Biochemist: The target is the GIN domain-containing protein from Acinetobacter junii.

Target sequence: GYYLSMILFCMLAAGNINLSGRIKNVDAKLSGTGTINLKNLICDIATLKLSGVGTIKSHVIESVTAKVSGVGDIKIYGNPIERNVSKSGLGKIKFK

Starting nanobody: QVQLVESGGGLVQAGGSLRLSCTASGRTSSIDYSAWFRQAPGKEREFLATVAHSDDRTYYMDSVKGRFTISRDKGKNTVYLQMDSLKPEDTAVYYCTAIERGDDLYIYWGQGTQVTVSS

The structures and binding outcomes here are predictions, with no measurements behind them.

Numbering each chain sequentially, does Y33L+Y59N in the binder improve affinity?

Structural biologist: Y33, in CDR1, rests on target V71 and L90 and hydrogen-bonds to the L90 backbone. Y59, in CDR2, covers target loop residues S69, G70, S88, G89 and L90. Predicted affinity drops sharply, and the mutant cannot be placed reliably. Lost nonpolar cover may be responsible, but neither replacement can be singled out.

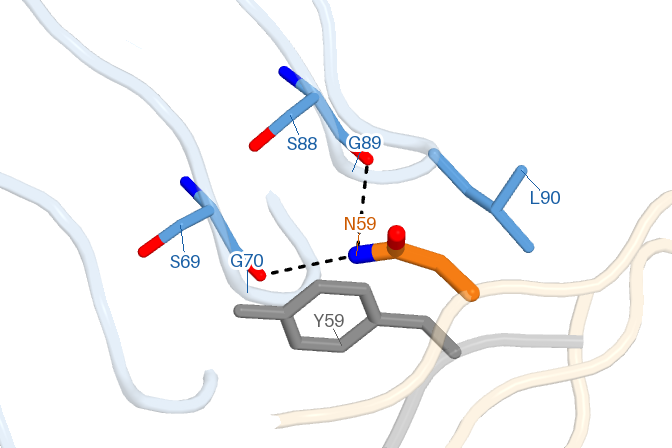
Y59N beside target S69, G70, S88, G89 and L90, with the old side chain gray, the new one orange and target residues blue. Here and below, any dashes link polar atoms that lie close in one sampled model; some don't hold up in repeat predictions, and the text doesn't count them.

Biochemist: Does A52L+L105H make a better or a worse binder?

Structural biologist: A52, in CDR2, grazes target L90, while L105, in CDR3, lies against target V53, G54 and V71. The prediction is a much worse binder. L52 still only brushes L90; H105 meets target G54 and G72 and hydrogen-bonds to T55. Binder Y33 loses its hydrogen bond. Histidine may suit this largely nonpolar strand surface poorly.

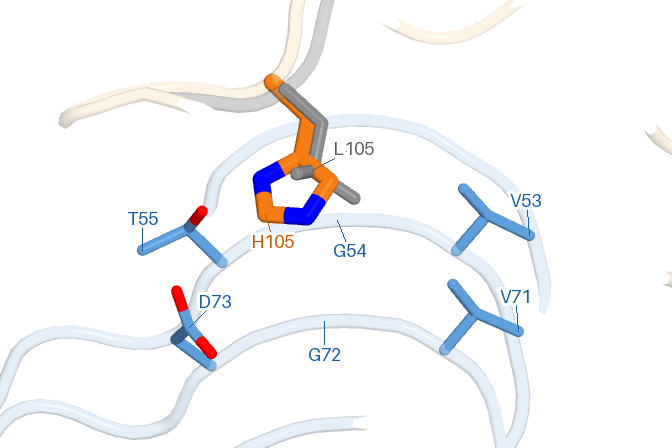
L105H beside target V53, G54, T55, V71, G72 and D73.

Biochemist: Does Y33Q+L105Q bind more tightly or more loosely than the starting design?

Structural biologist: Together, the old side chains cover target V53, G54, V71 and L90. Modelled binding is far looser, with no dependable arrangement of the complex. Polar amides probably substitute poorly against those hydrophobic residues.

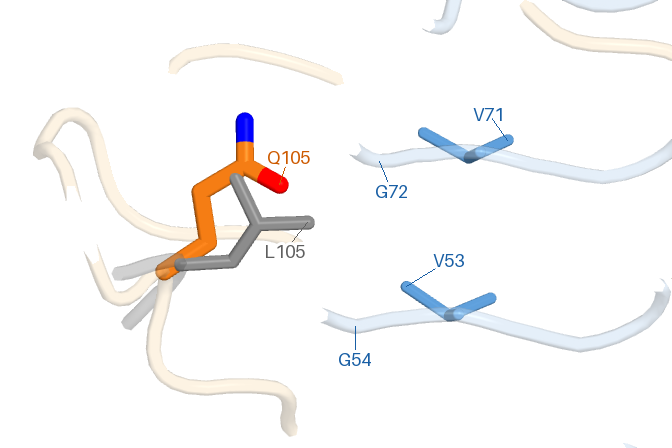
L105Q beside target V53, G54, V71 and G72.

Biochemist: Does Y33R+R101Q improve affinity?

Structural biologist: Y33 sits on target V71 and L90. R101, in CDR3, forms a salt bridge with target D73, near the similarly positive K94. Computed affinity falls steeply, and the binding mode is uncertain. Putting charge on a hydrophobic patch and removing a salt bridge could both contribute.

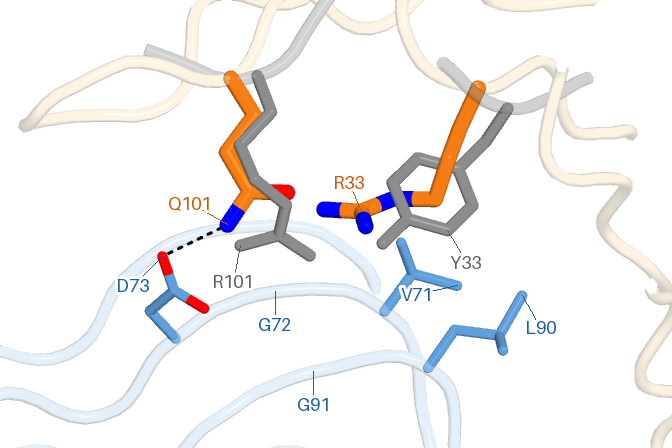
Y33R+R101Q beside target V71, G72, D73, L90 and G91.

Biochemist: Is the binder better or worse with Y59L?

Structural biologist: Y59 spans the target loops around G70 and L90. This is predicted to be a better binder and becomes the best design so far. L59 keeps target G70, G89 and L90 but releases S69 and S88, and binder Y33 loses its hydrogen bond. Those losses don't explain the gain; perhaps a compact aliphatic group fits the glycine-rich loops more comfortably.

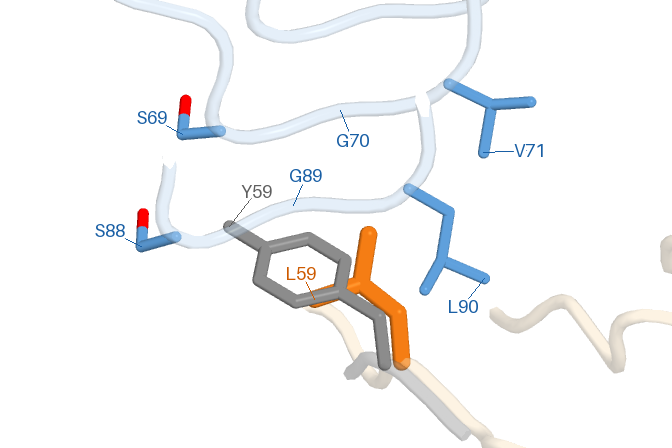
Y59L beside target S69, G70, V71, S88, G89 and L90.

Biochemist: With Y59L kept, does G102D+I107K tighten or loosen binding?

Structural biologist: In CDR3, G102 skims target K75, and I107 leans on target T33 and V53. Binding is expected to be far looser, and no trustworthy complex emerges. Lysine may be costly to bury against V53, and aspartate may restrict a loop that glycine leaves flexible.

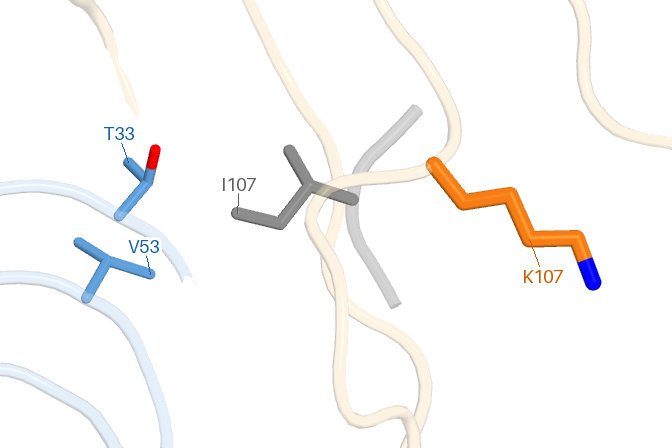
I107K laid onto the earlier design's pose, beside target T33 and V53.

Biochemist: What does T50S+L105M do to affinity?

Structural biologist: Here T50, in CDR2, contacts target V71. L105 touches target V53, G54 and G72, with a backbone hydrogen bond to T55. Predicted affinity improves, so both replacements carry forward. S50 only grazes target V71 and L90. M105 keeps G54, G72 and the hydrogen bond, exchanging V53 for D73. Flexible methionine may lie well across the exposed glycines, though serine could equally supply the gain.

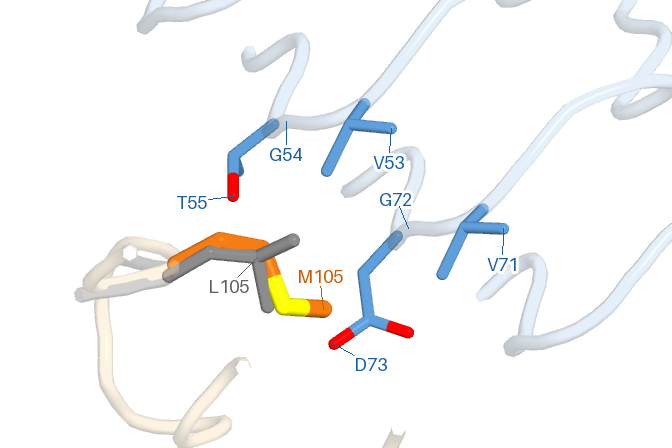
L105M beside target V53, G54, T55, V71, G72 and D73.

Biochemist: Does I31T give a better or a worse binder?

Structural biologist: I31, in CDR1, has no lasting contact with the target. Neither; predicted binding stays comparable. The threonine makes no steady contact either, which probably explains it, and I31 stays.

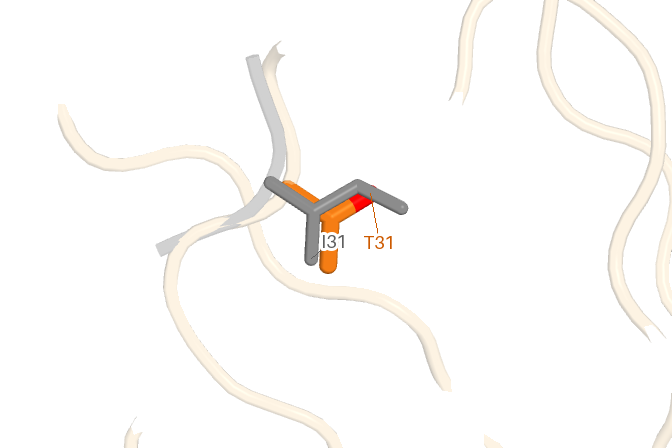
I31T, with no target residue close enough to be drawn.

Biochemist: Does the reversal L59Y bind more tightly or more loosely than the best design so far?

Structural biologist: L59 sits against target G70, G89 and L90. The mutant is predicted to bind more loosely, so leucine stays. Tyrosine regains target S69 and S88 and hydrogen-bonds to the S69 backbone. Binder Y33 recovers its hydrogen bond and F47 reaches target G52, while binder D104 leaves target T35. Added contacts need not help, and the result agrees with an aliphatic preference here.

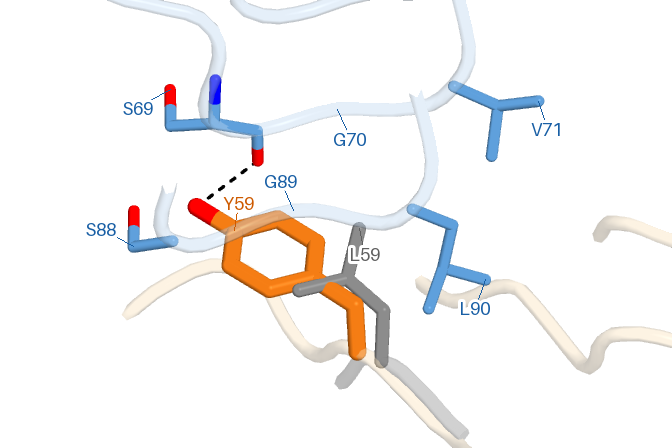
L59Y beside target S69, G70, V71, S88, G89 and L90.

Biochemist: Does S50Y improve affinity?

Structural biologist: S50 lightly touches target V71 and L90. Computed affinity drops greatly. Y50 presses on L90 and the binder shifts: its Y33, F37 and F47 lose target V71, T33 and V53, respectively. Binder F37 and M105 pick up V71, and D104 pairs with target K75, without compensating. The ring seems too bulky for the original fit.

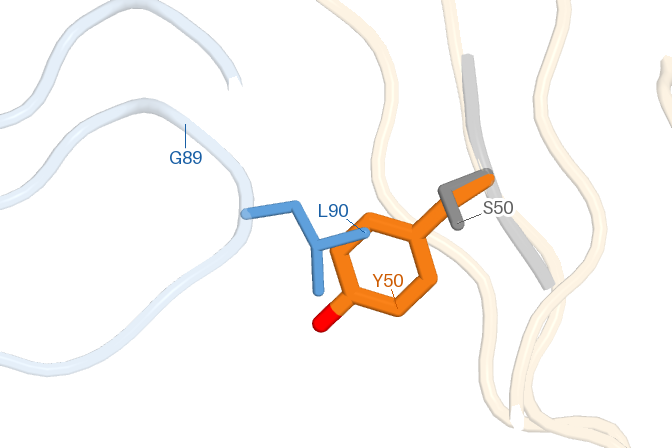
S50Y beside target G89 and L90, with the old binder laid onto the new pose.

Biochemist: Is R101S+M105V a better or a worse binder?

Structural biologist: R101 makes its salt bridge with target D73, and M105 stretches over target G54, G72 and D73. It is modelled as a much worse binder. S101 hydrogen-bonds to D73, while V105 contacts G54 and T55, keeping the backbone bond. Binder G102 gains a backbone hydrogen bond to target K75, and D104 leaves target T35. Losing the charge pair, methionine's reach, or both may explain it.

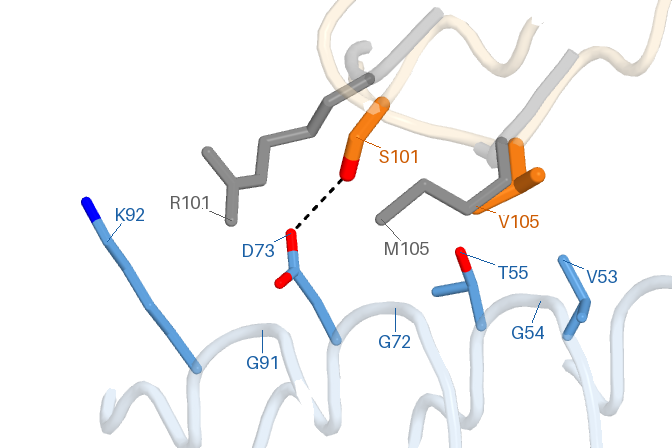
R101S+M105V beside target G54, T55, G72, D73 and K92.

Biochemist: Does L59I+I107L bind more tightly or more loosely?

Structural biologist: L59 contacts target G70, G89 and L90; I107 contacts target T33 and V53. Predicted binding is tighter, making this the best design so far. Both new residues keep the same partners, while binder M105 loses its backbone bond to target T55. The contacts don't explain the improvement; altered branching may refine the fit at either site.

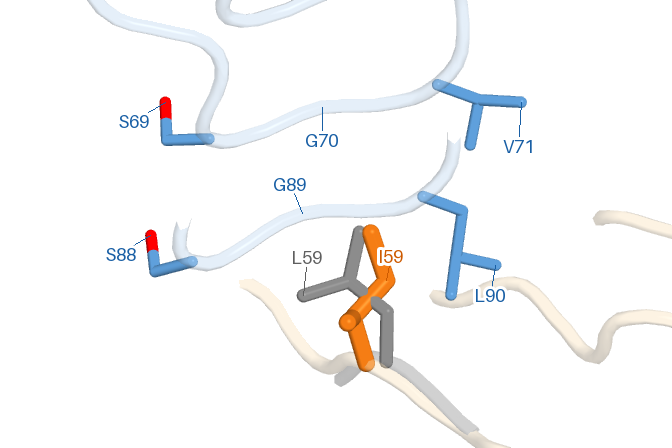
L59I beside target S69, G70, V71, S88, G89 and L90.

Biochemist: On that design, does Y33L+V51D improve affinity?

Structural biologist: Y33 covers target V71 and L90, and V51, in CDR2, just reaches L90. Expected affinity falls sharply. L33 keeps both partners, but D51 has no stable target contact. Binder I99 loses target V53, and R101 moves away from target K92. Leucine may cover the patch less fully, or aspartate may unsettle CDR2.

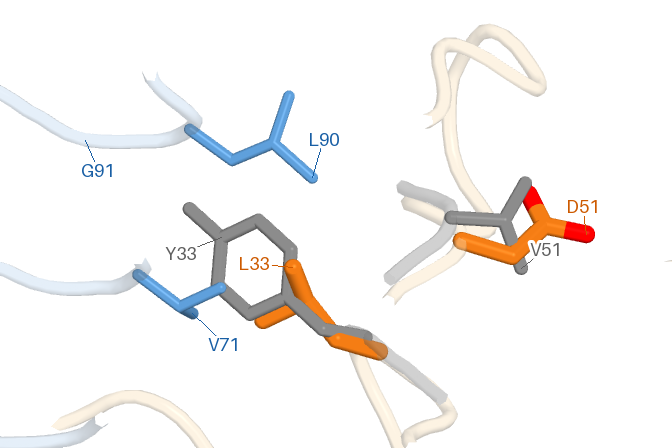
Y33L+V51D beside target V71, L90 and G91.

Biochemist: Does I99W+D104W make the binder better or worse?

Structural biologist: In CDR3, I99 rests on target V53, while D104 touches target T35 and forms a salt bridge with K57. The predicted binder is far worse and has no convincing placement. The large rings may crowd the interface, and tryptophan cannot preserve the salt bridge.

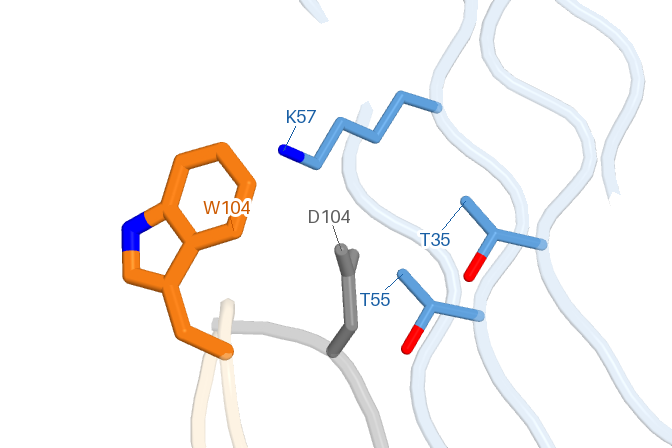
D104W beside target T35, T55 and K57.

Biochemist: Is binding tighter or looser with Y33I?

Structural biologist: Y33 bridges target V71 and L90. Computed binding is far looser. I33 retains only V71, and binder R101 and M105 lose target K92 and D73, respectively. Y33 already lacks its hydrogen bond in this design, so this single replacement suggests that the ring's size and shape matter.

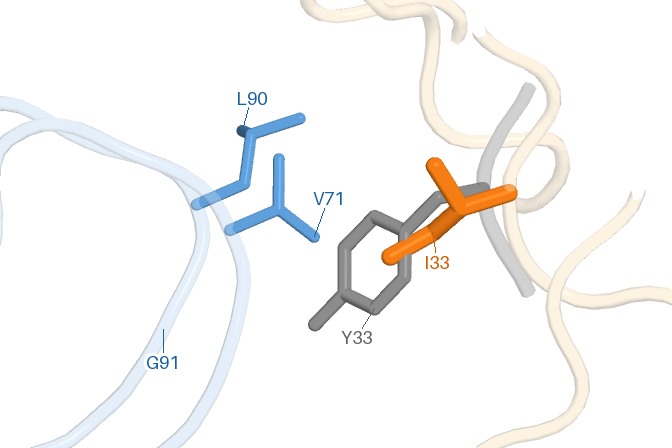
Y33I beside target V71, L90 and G91.

Biochemist: Does I99K improve affinity?

Structural biologist: I99 lies against target V53. Predicted affinity drops steeply, leaving no reliable model of the complex. The likely cost is burying a charge against valine.

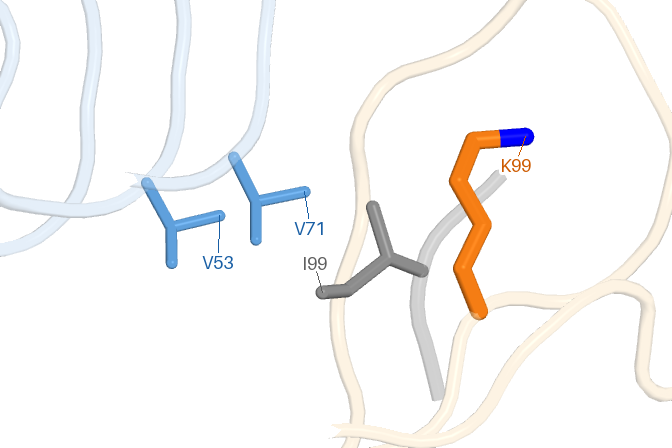
I99K beside target V53 and V71.

Biochemist: Which design is best overall?

Structural biologist: The one carrying T50S+Y59I+L105M+I107L. It is predicted to bind far better than the starting nanobody, with a confidently modelled interface.

Final sequence: QVQLVESGGGLVQAGGSLRLSCTASGRTSSIDYSAWFRQAPGKEREFLASVAHSDDRTIYMDSVKGRFTISRDKGKNTVYLQMDSLKPEDTAVYYCTAIERGDDMYLYWGQGTQVTVSS

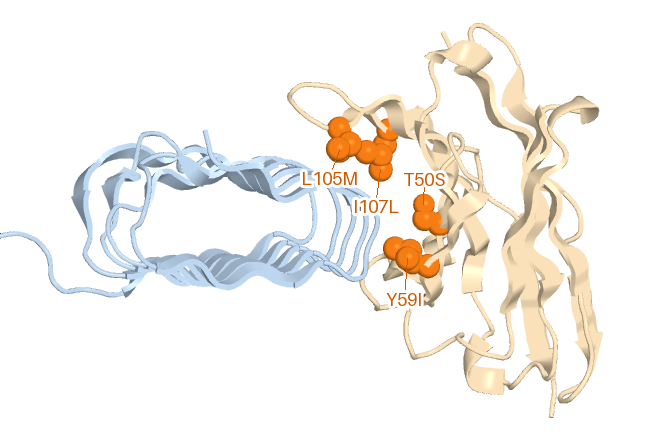
The whole final complex, with the target pale blue, the binder pale orange and side chains that differ from the start as orange spheres.

Biochemist: What does this target want from a binder?

Structural biologist: The predictions favor close nonpolar cover over target V53, V71 and L90. Binder Y33 spans V71 and L90, while I99, L107 and framework F37, F47 and W109 cover the patch around target T33 and V53. They favor tyrosine at binder position 33, a small residue at 50, leucine or isoleucine at 59, and medium aliphatic residues at 99 and 107. Methionine appears to suit 105, over target G54 and G72, although S50, I59, M105 and L107 enter only through paired replacements.

Beside this patch, the modelled charges are complementary: binder R101 pairs with target D73, and binder D103 and D104 with target K57, D103 also reaching K75. The predictions favor keeping those pairs and avoiding charge against the hydrophobic patch, bulky rings at 50 and probably 99, and a smaller side chain at 33. They also disfavor tyrosine at 59, despite the extra hydrogen bonding that comes with it.